The binder, a nanobody, covered a mostly helical surface of an Hpt domain-containing protein from Geobacteraceae, where nonpolar side chains lay among polar and charged ones beside a loop aspartate. All structures, and all gains, losses and ties in binding, were computed rather than measured.

Target sequence: MTVDKLAVLERIDNDQELFVEICAIFKHDGPELARKLRDAVDAGQLVVAIRHAHSLKSSAANIGAYELSELARQAELAGNQGDASIISALLPVIDAKLHEVIAELS

Starting binder: QLQLVESGGGLVQAGGSLRLSCTASGSVETQGWFRQGPGKEREFVAVIDVGTGNTYYVDSVKGRFTISRDNAKNTLYLQMNSLKSEDTAVYYCAATQNIRGKNTLYWGKGTRVTVSS

This is the structural model for those sequences.
Amino acid sequence: MTVDKLAVLERIDNDQELFVEICAIFKHDGPELARKLRDAVDAGQLVVAIRHAHSLKSSAANIGAYELSELARQAELAGNQGDASIISALLPVIDAKLHEVIAELS
Amino acid sequence: QLQLVESGGGLVQAGGSLRLSCTASGSVETQGWFRQGPGKEREFVAVIDVGTGNTYYVDSVKGRFTISRDNAKNTLYLQMNSLKSEDTAVYYCAATQNIRGKNTLYWGKGTRVTVSS
Repeated sequence: MTVDKLAVLERIDNDQELFVEICAIFKHDGPELARKLRDAVDAGQLVVAIRHAHSLKSSAANIGAYELSELARQAELAGNQGDASIISALLPVIDAKLHEVIAELS
Repeated sequence: QLQLVESGGGLVQAGGSLRLSCTASGSVETQGWFRQGPGKEREFVAVIDVGTGNTYYVDSVKGRFTISRDNAKNTLYLQMNSLKSEDTAVYYCAATQNIRGKNTLYWGKGTRVTVSS
């Protein structure tokens, strides 16, 4: 499931306006976080990469994109263990899932 | 250009086991397995960092799949136990090489795994 809209709406007491707002924020911020994650890993800036992976994990979870959030969590975990090249291996799958999420929110 | 050659795919009944192999033509930073099921996007399965030996698994395969590597042969293995119909997919080997600080991801051609009920 790319976006679990029902789970999010249940959590926010069916506030449809809030749901639209958090999705709009993610459509802007999500791609930027993914880009910053890629740039940080490519530049060898592991601490920065960890921060962006953490933010992407949280932002994706907020809109019910739990598969994307799990991928970001694994990137964060790999960064915390010093495995920068694991983050690089996850980036194409993160990017593919992100595009799928953005398409569903559009 | 790094080449990755997979083998070991096939048809197996649910509850059965298979072992996949992937030989890399040169040194790699990471090596792992991804899969693409019918009508699905390619998803992460398991990966190992060659330098640290740390392994990472998607939650759906933890406890059932084991990734391991023979470093002398540049060969990665995926032992798949307790197979389920949802494990049916083309399994792709993937690896990264770091060249001048940039990690480049390479893919194999894939090996097909079919799990029948």

Numbering is sequential along each chain and follows no antibody scheme. All mutations were in the binder, and each mutant was made from the running best, initially the starting design.

The first mutant combined E29K and Y56H. E29 had grazed target S85, while Y56 had rested on target L77, A78, D83 and I86 and hydrogen-bonded to D83. The pair was predicted to be roughly neutral for binding and was not kept. In a shifted pose, K29 met target P92, and H56 touched target I86 and hydrogen-bonded to Q74. These new contacts may have offset those lost.

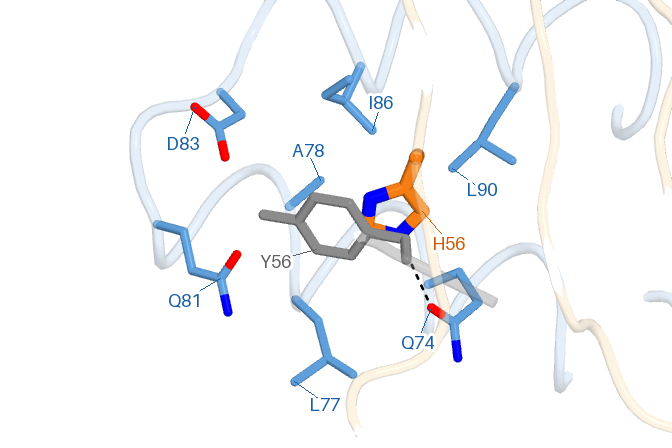
Y56H beside target Q74, L77, D83 and I86, with the old side chain gray, the new one orange and target residues blue. Each close-up shows one of several predicted models, with close polar atoms joined by dashes; the text counts only contacts that most of the models share.

T52V replaced a threonine that hydrogen-bonded to target D83. This mutant was predicted to bind far more weakly than the running best and could not be placed reliably. Valine matches threonine in size but has no hydroxyl, so the aspartate probably lost a polar partner.

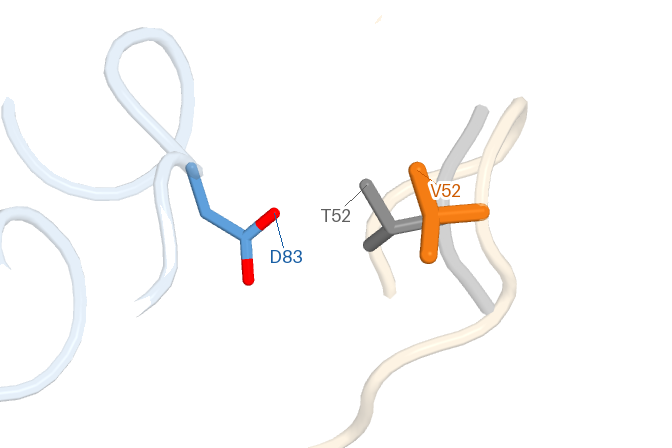
T52V laid onto the earlier pose, with target D83.

Y56F removed the hydroxyl from the ring lying against target L77, A78, D83 and I86. Its computed effect on binding was negative, and the pose was uncertain. Loss of the hydrogen bond to D83 was the likely cause.

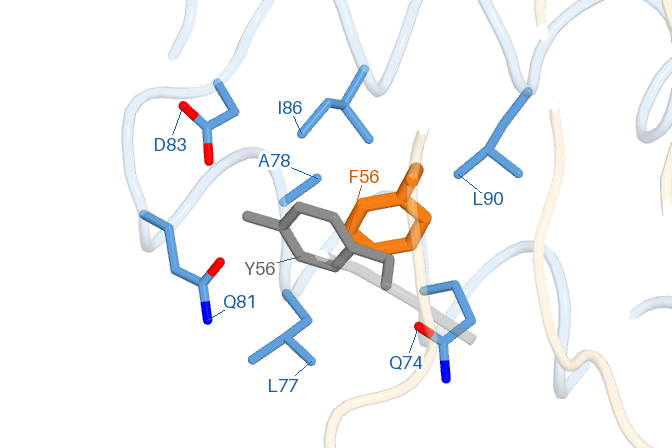
Y56F among target L77, A78, D83 and I86.

L105I moved the branch point of a side chain that contacted target P92. It was predicted to be unfavorable for binding. No dependable pose emerged, but branching nearer the backbone may have fitted the proline ring less well.

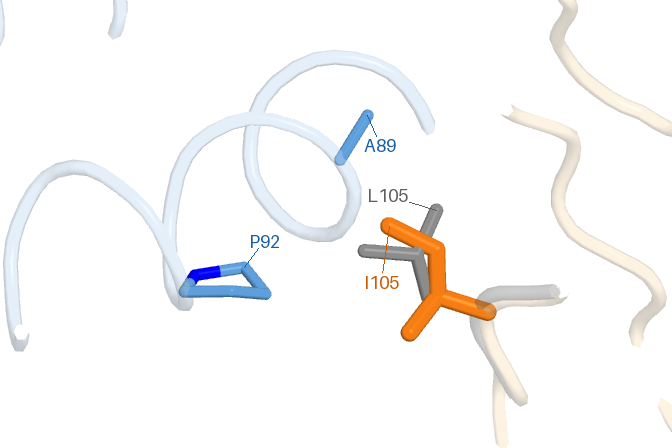
L105I overlaid on the earlier pose, with target A89 and P92.

E29S shortened and neutralized the glutamate that grazed target S85. The mutant was expected to bind much more weakly than the running best, and its placement was unresolved. So faint an original contact did not explain the loss.

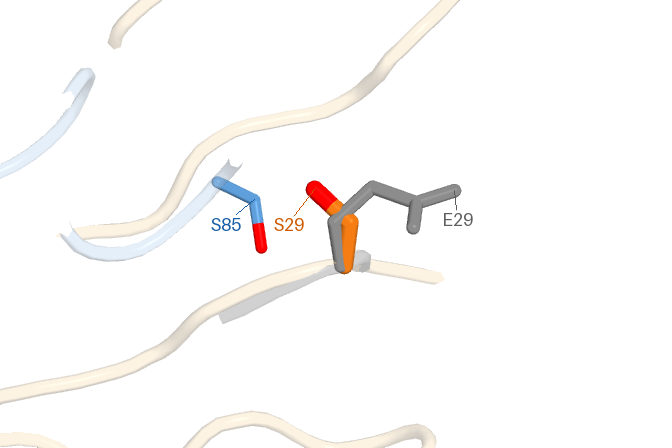
E29S superimposed on the earlier pose, with target S85.

T96D introduced a charge where threonine had rested on target A89. The modelled effect on binding was strongly negative, with no reliable pose. A carboxylate is costly to remove from water, and an alanine methyl group would presumably have offered nothing in return.

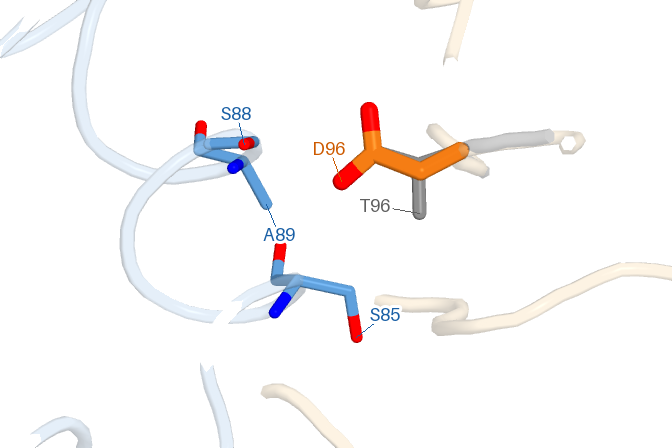
T96D laid onto the earlier pose, with target S85, S88 and A89.

Y56N and L105F together shrank the residue spanning target L77, A78, D83 and I86 and enlarged the one against target P92. The pair was predicted to be highly unfavorable for binding, and the complex was poorly defined. Losing the tyrosine's packing or crowding the proline could each have contributed.

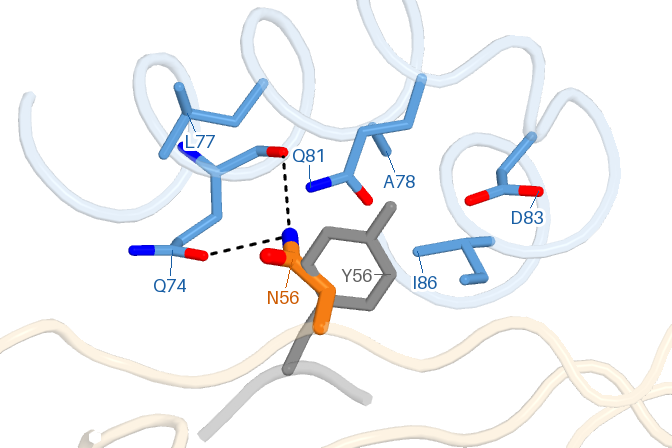
Y56N with target L77, A78, D83 and I86.

I48F enlarged a residue that only brushed target I86. This mutant was computed to bind more weakly than the running best and gave no trustworthy pose. The interface contacts offered no clear explanation.

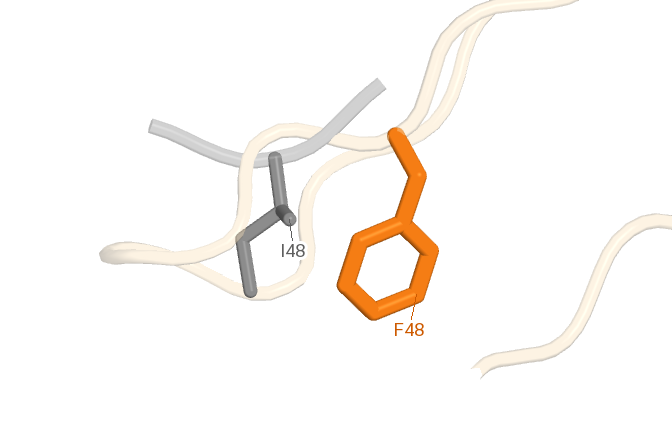
Close-up of I48F in the binder.

D49N changed an aspartate that lay against target D83 and I86, its negative charge close to that of D83. The predicted effect on binding was strongly positive, and this mutant replaced the starting design as the running best. N49 retained both contacts and hydrogen-bonded to D83, while binder E41 came against target E100. An amide of nearly the same shape had probably turned repulsion into attraction, because asparagine is uncharged and can donate a hydrogen bond to a carboxylate.

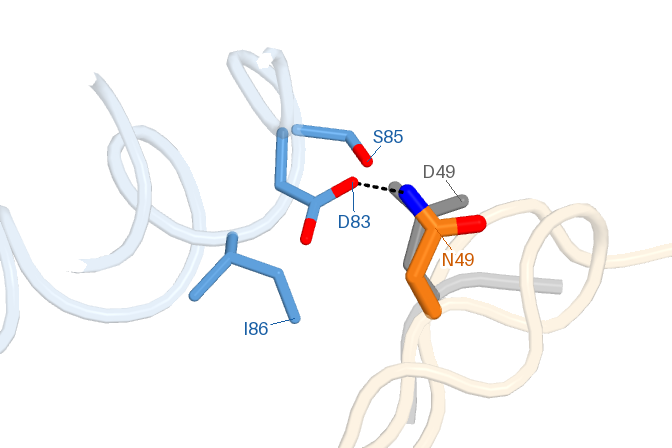
D49N with target D83, S85 and I86.

N103Y replaced an asparagine that touched and hydrogen-bonded to target S88. It was predicted to be favorable for binding and was carried forward with D49N. Y103 gave up the hydrogen bond but spread across target V41, A84, S85 and S88. The broad ring probably gained more by covering these small side chains than the polar contact had supplied.

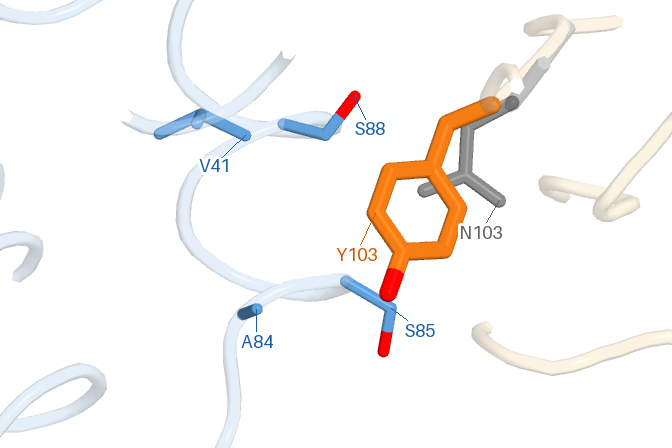
N103Y with target V41, A84, S85 and S88.

Y56I was paired with T96Q. In the running best, Y56 retained its packing and hydrogen-bonded to target Q81 as well as D83, and T96 touched target A89. The mutant was predicted to bind far more weakly than the running best, with no settled pose. Isoleucine could not supply those hydrogen bonds, and glutamine may have been too long or polar beside A89, but the two effects were not separated.

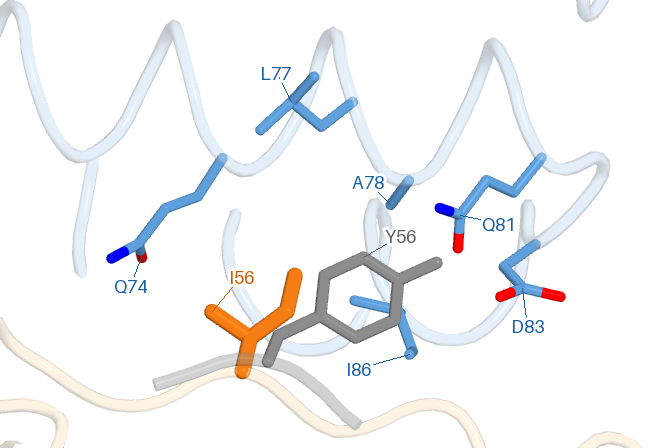
Y56I with target L77, A78, Q81, D83 and I86.

V47T and T52Q altered a valine resting on target I86 and a threonine that by then only skimmed target D83. Their computed effect on binding was strongly negative. T47 scarcely reached I86, and Q52 made only marginal contact with target Q81 and D83. Binder N49 also lost its contact with I86, although binder L105 gained one with target A89. Looser packing around I86 was a plausible cause, but neither mutation could be singled out.

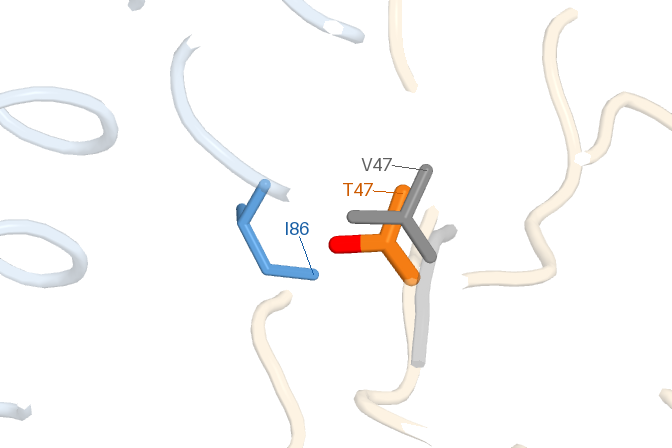
V47T beside target I86.

N54Y put a large ring in place of an asparagine that touched target D83 and hydrogen-bonded to both Q81 and D83. It was predicted to be very unfavorable for binding, and the binder could not be positioned with confidence. Tyrosine was probably too long to reproduce the compact amide's hydrogen bonds.

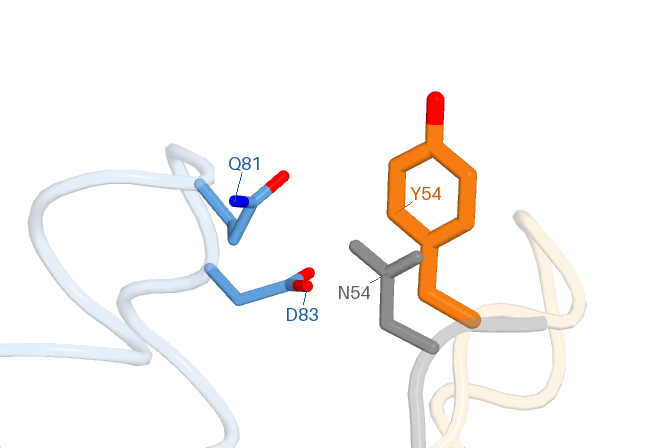
N54Y with target Q81 and D83.

T30A and T96V removed two hydroxyls. T30 had hydrogen-bonded to target S85 and touched I86, and T96 had rested on target A89. This mutant was predicted to bind more strongly than the running best, and both mutations were kept. A30 lay against S85 and V96 against A89, while binder N49 gained a hydrogen bond to S85 and binder T52 regained one to target D83. Valine may have suited the nonpolar alanine, and A30 may have freed S85 for N49, although neither mutation was tested alone.

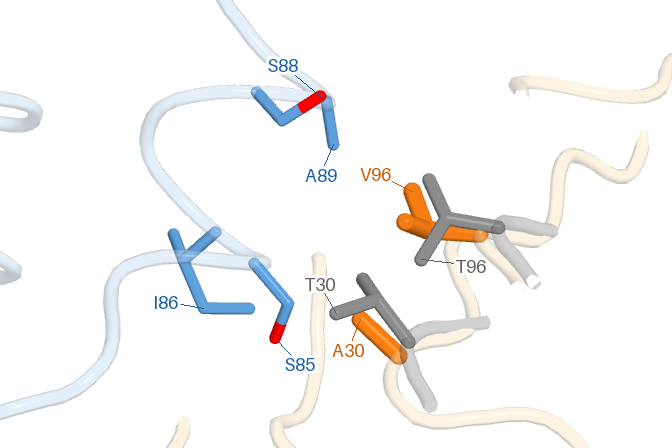
T30A and T96V with target S85, I86, S88 and A89.

Y56N, now on its own, replaced the tyrosine that covered target L77, A78, D83 and I86 and hydrogen-bonded to Q81 and D83. Its modelled effect on binding was strongly negative, and no credible pose was obtained. Polarity alone appeared insufficient without the reach and surface of a ring.

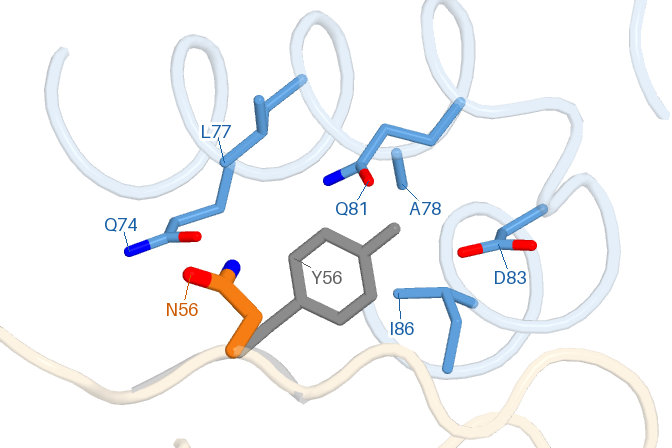
Y56N overlaid on the earlier pose, with target L77, A78, Q81, D83 and I86.

Y56F was revisited in the running best, removing the hydroxyl that bonded to target Q81 and D83. It was predicted to be highly unfavorable for binding. F56 still lay against target L77, A78 and I86, but the hydrogen bonds and the contact with D83 were gone. This suggested that the position needed a hydrogen-bonding group as well as a ring, consistent with the earlier tolerance of histidine alongside E29K.

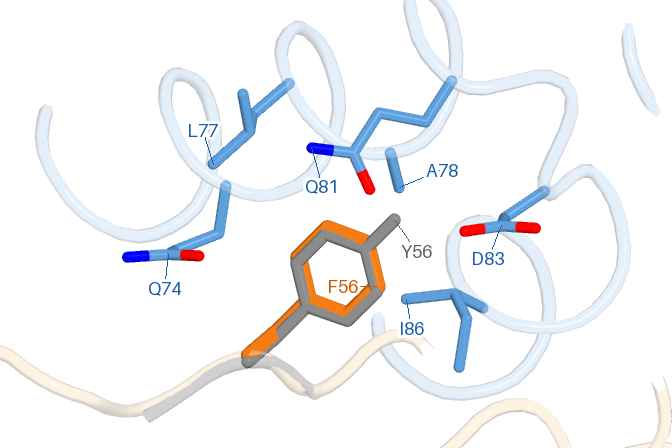
Y56F with target L77, A78, Q81, D83 and I86.

The best design overall carried T30A, D49N, T96V and N103Y. It had a confidently modelled interface and was predicted to bind far more strongly than the starting design.

Final binder: QLQLVESGGGLVQAGGSLRLSCTASGSVEAQGWFRQGPGKEREFVAVINVGTGNTYYVDSVKGRFTISRDNAKNTLYLQMNSLKSEDTAVYYCAAVQNIRGKYTLYWGKGTRVTVSS

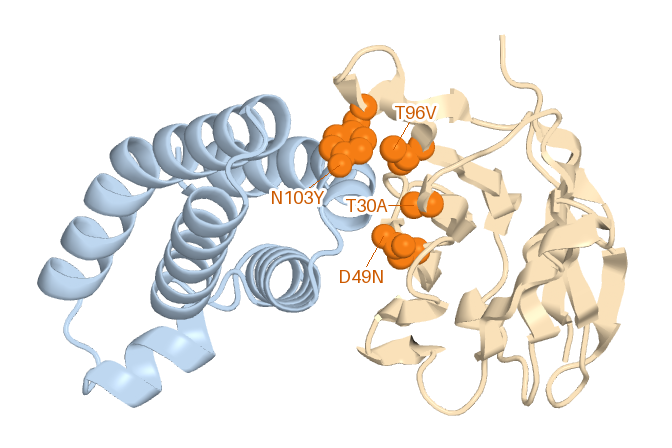
The whole final complex, with the target pale blue, the binder pale orange and the side chains changed by T30A, D49N, T96V and N103Y as orange spheres.

Above all, the predictions favored neutral hydrogen-bond donors around target D83, supplied by binder N49, T52, N54 and Y56. Compact polar side chains suited the first three positions, whereas position 56 was best served by a ring that could both pack and hydrogen-bond. On the neighboring helices, the predictions favored a broad aromatic at binder position 103 and leucine at 105, against target P92. The preferred design also kept binder V47 against target I86 and paired the small, nonpolar binder residues A30 and V96 with target S85 and A89. Binder F34 and F44 added aromatic packing but were never varied.

The predictions argued against a negative charge facing target D83 or A89, removal of the hydroxyl from binder T52 or Y56, bulky rings at binder positions 48 and 54, and serine at position 29.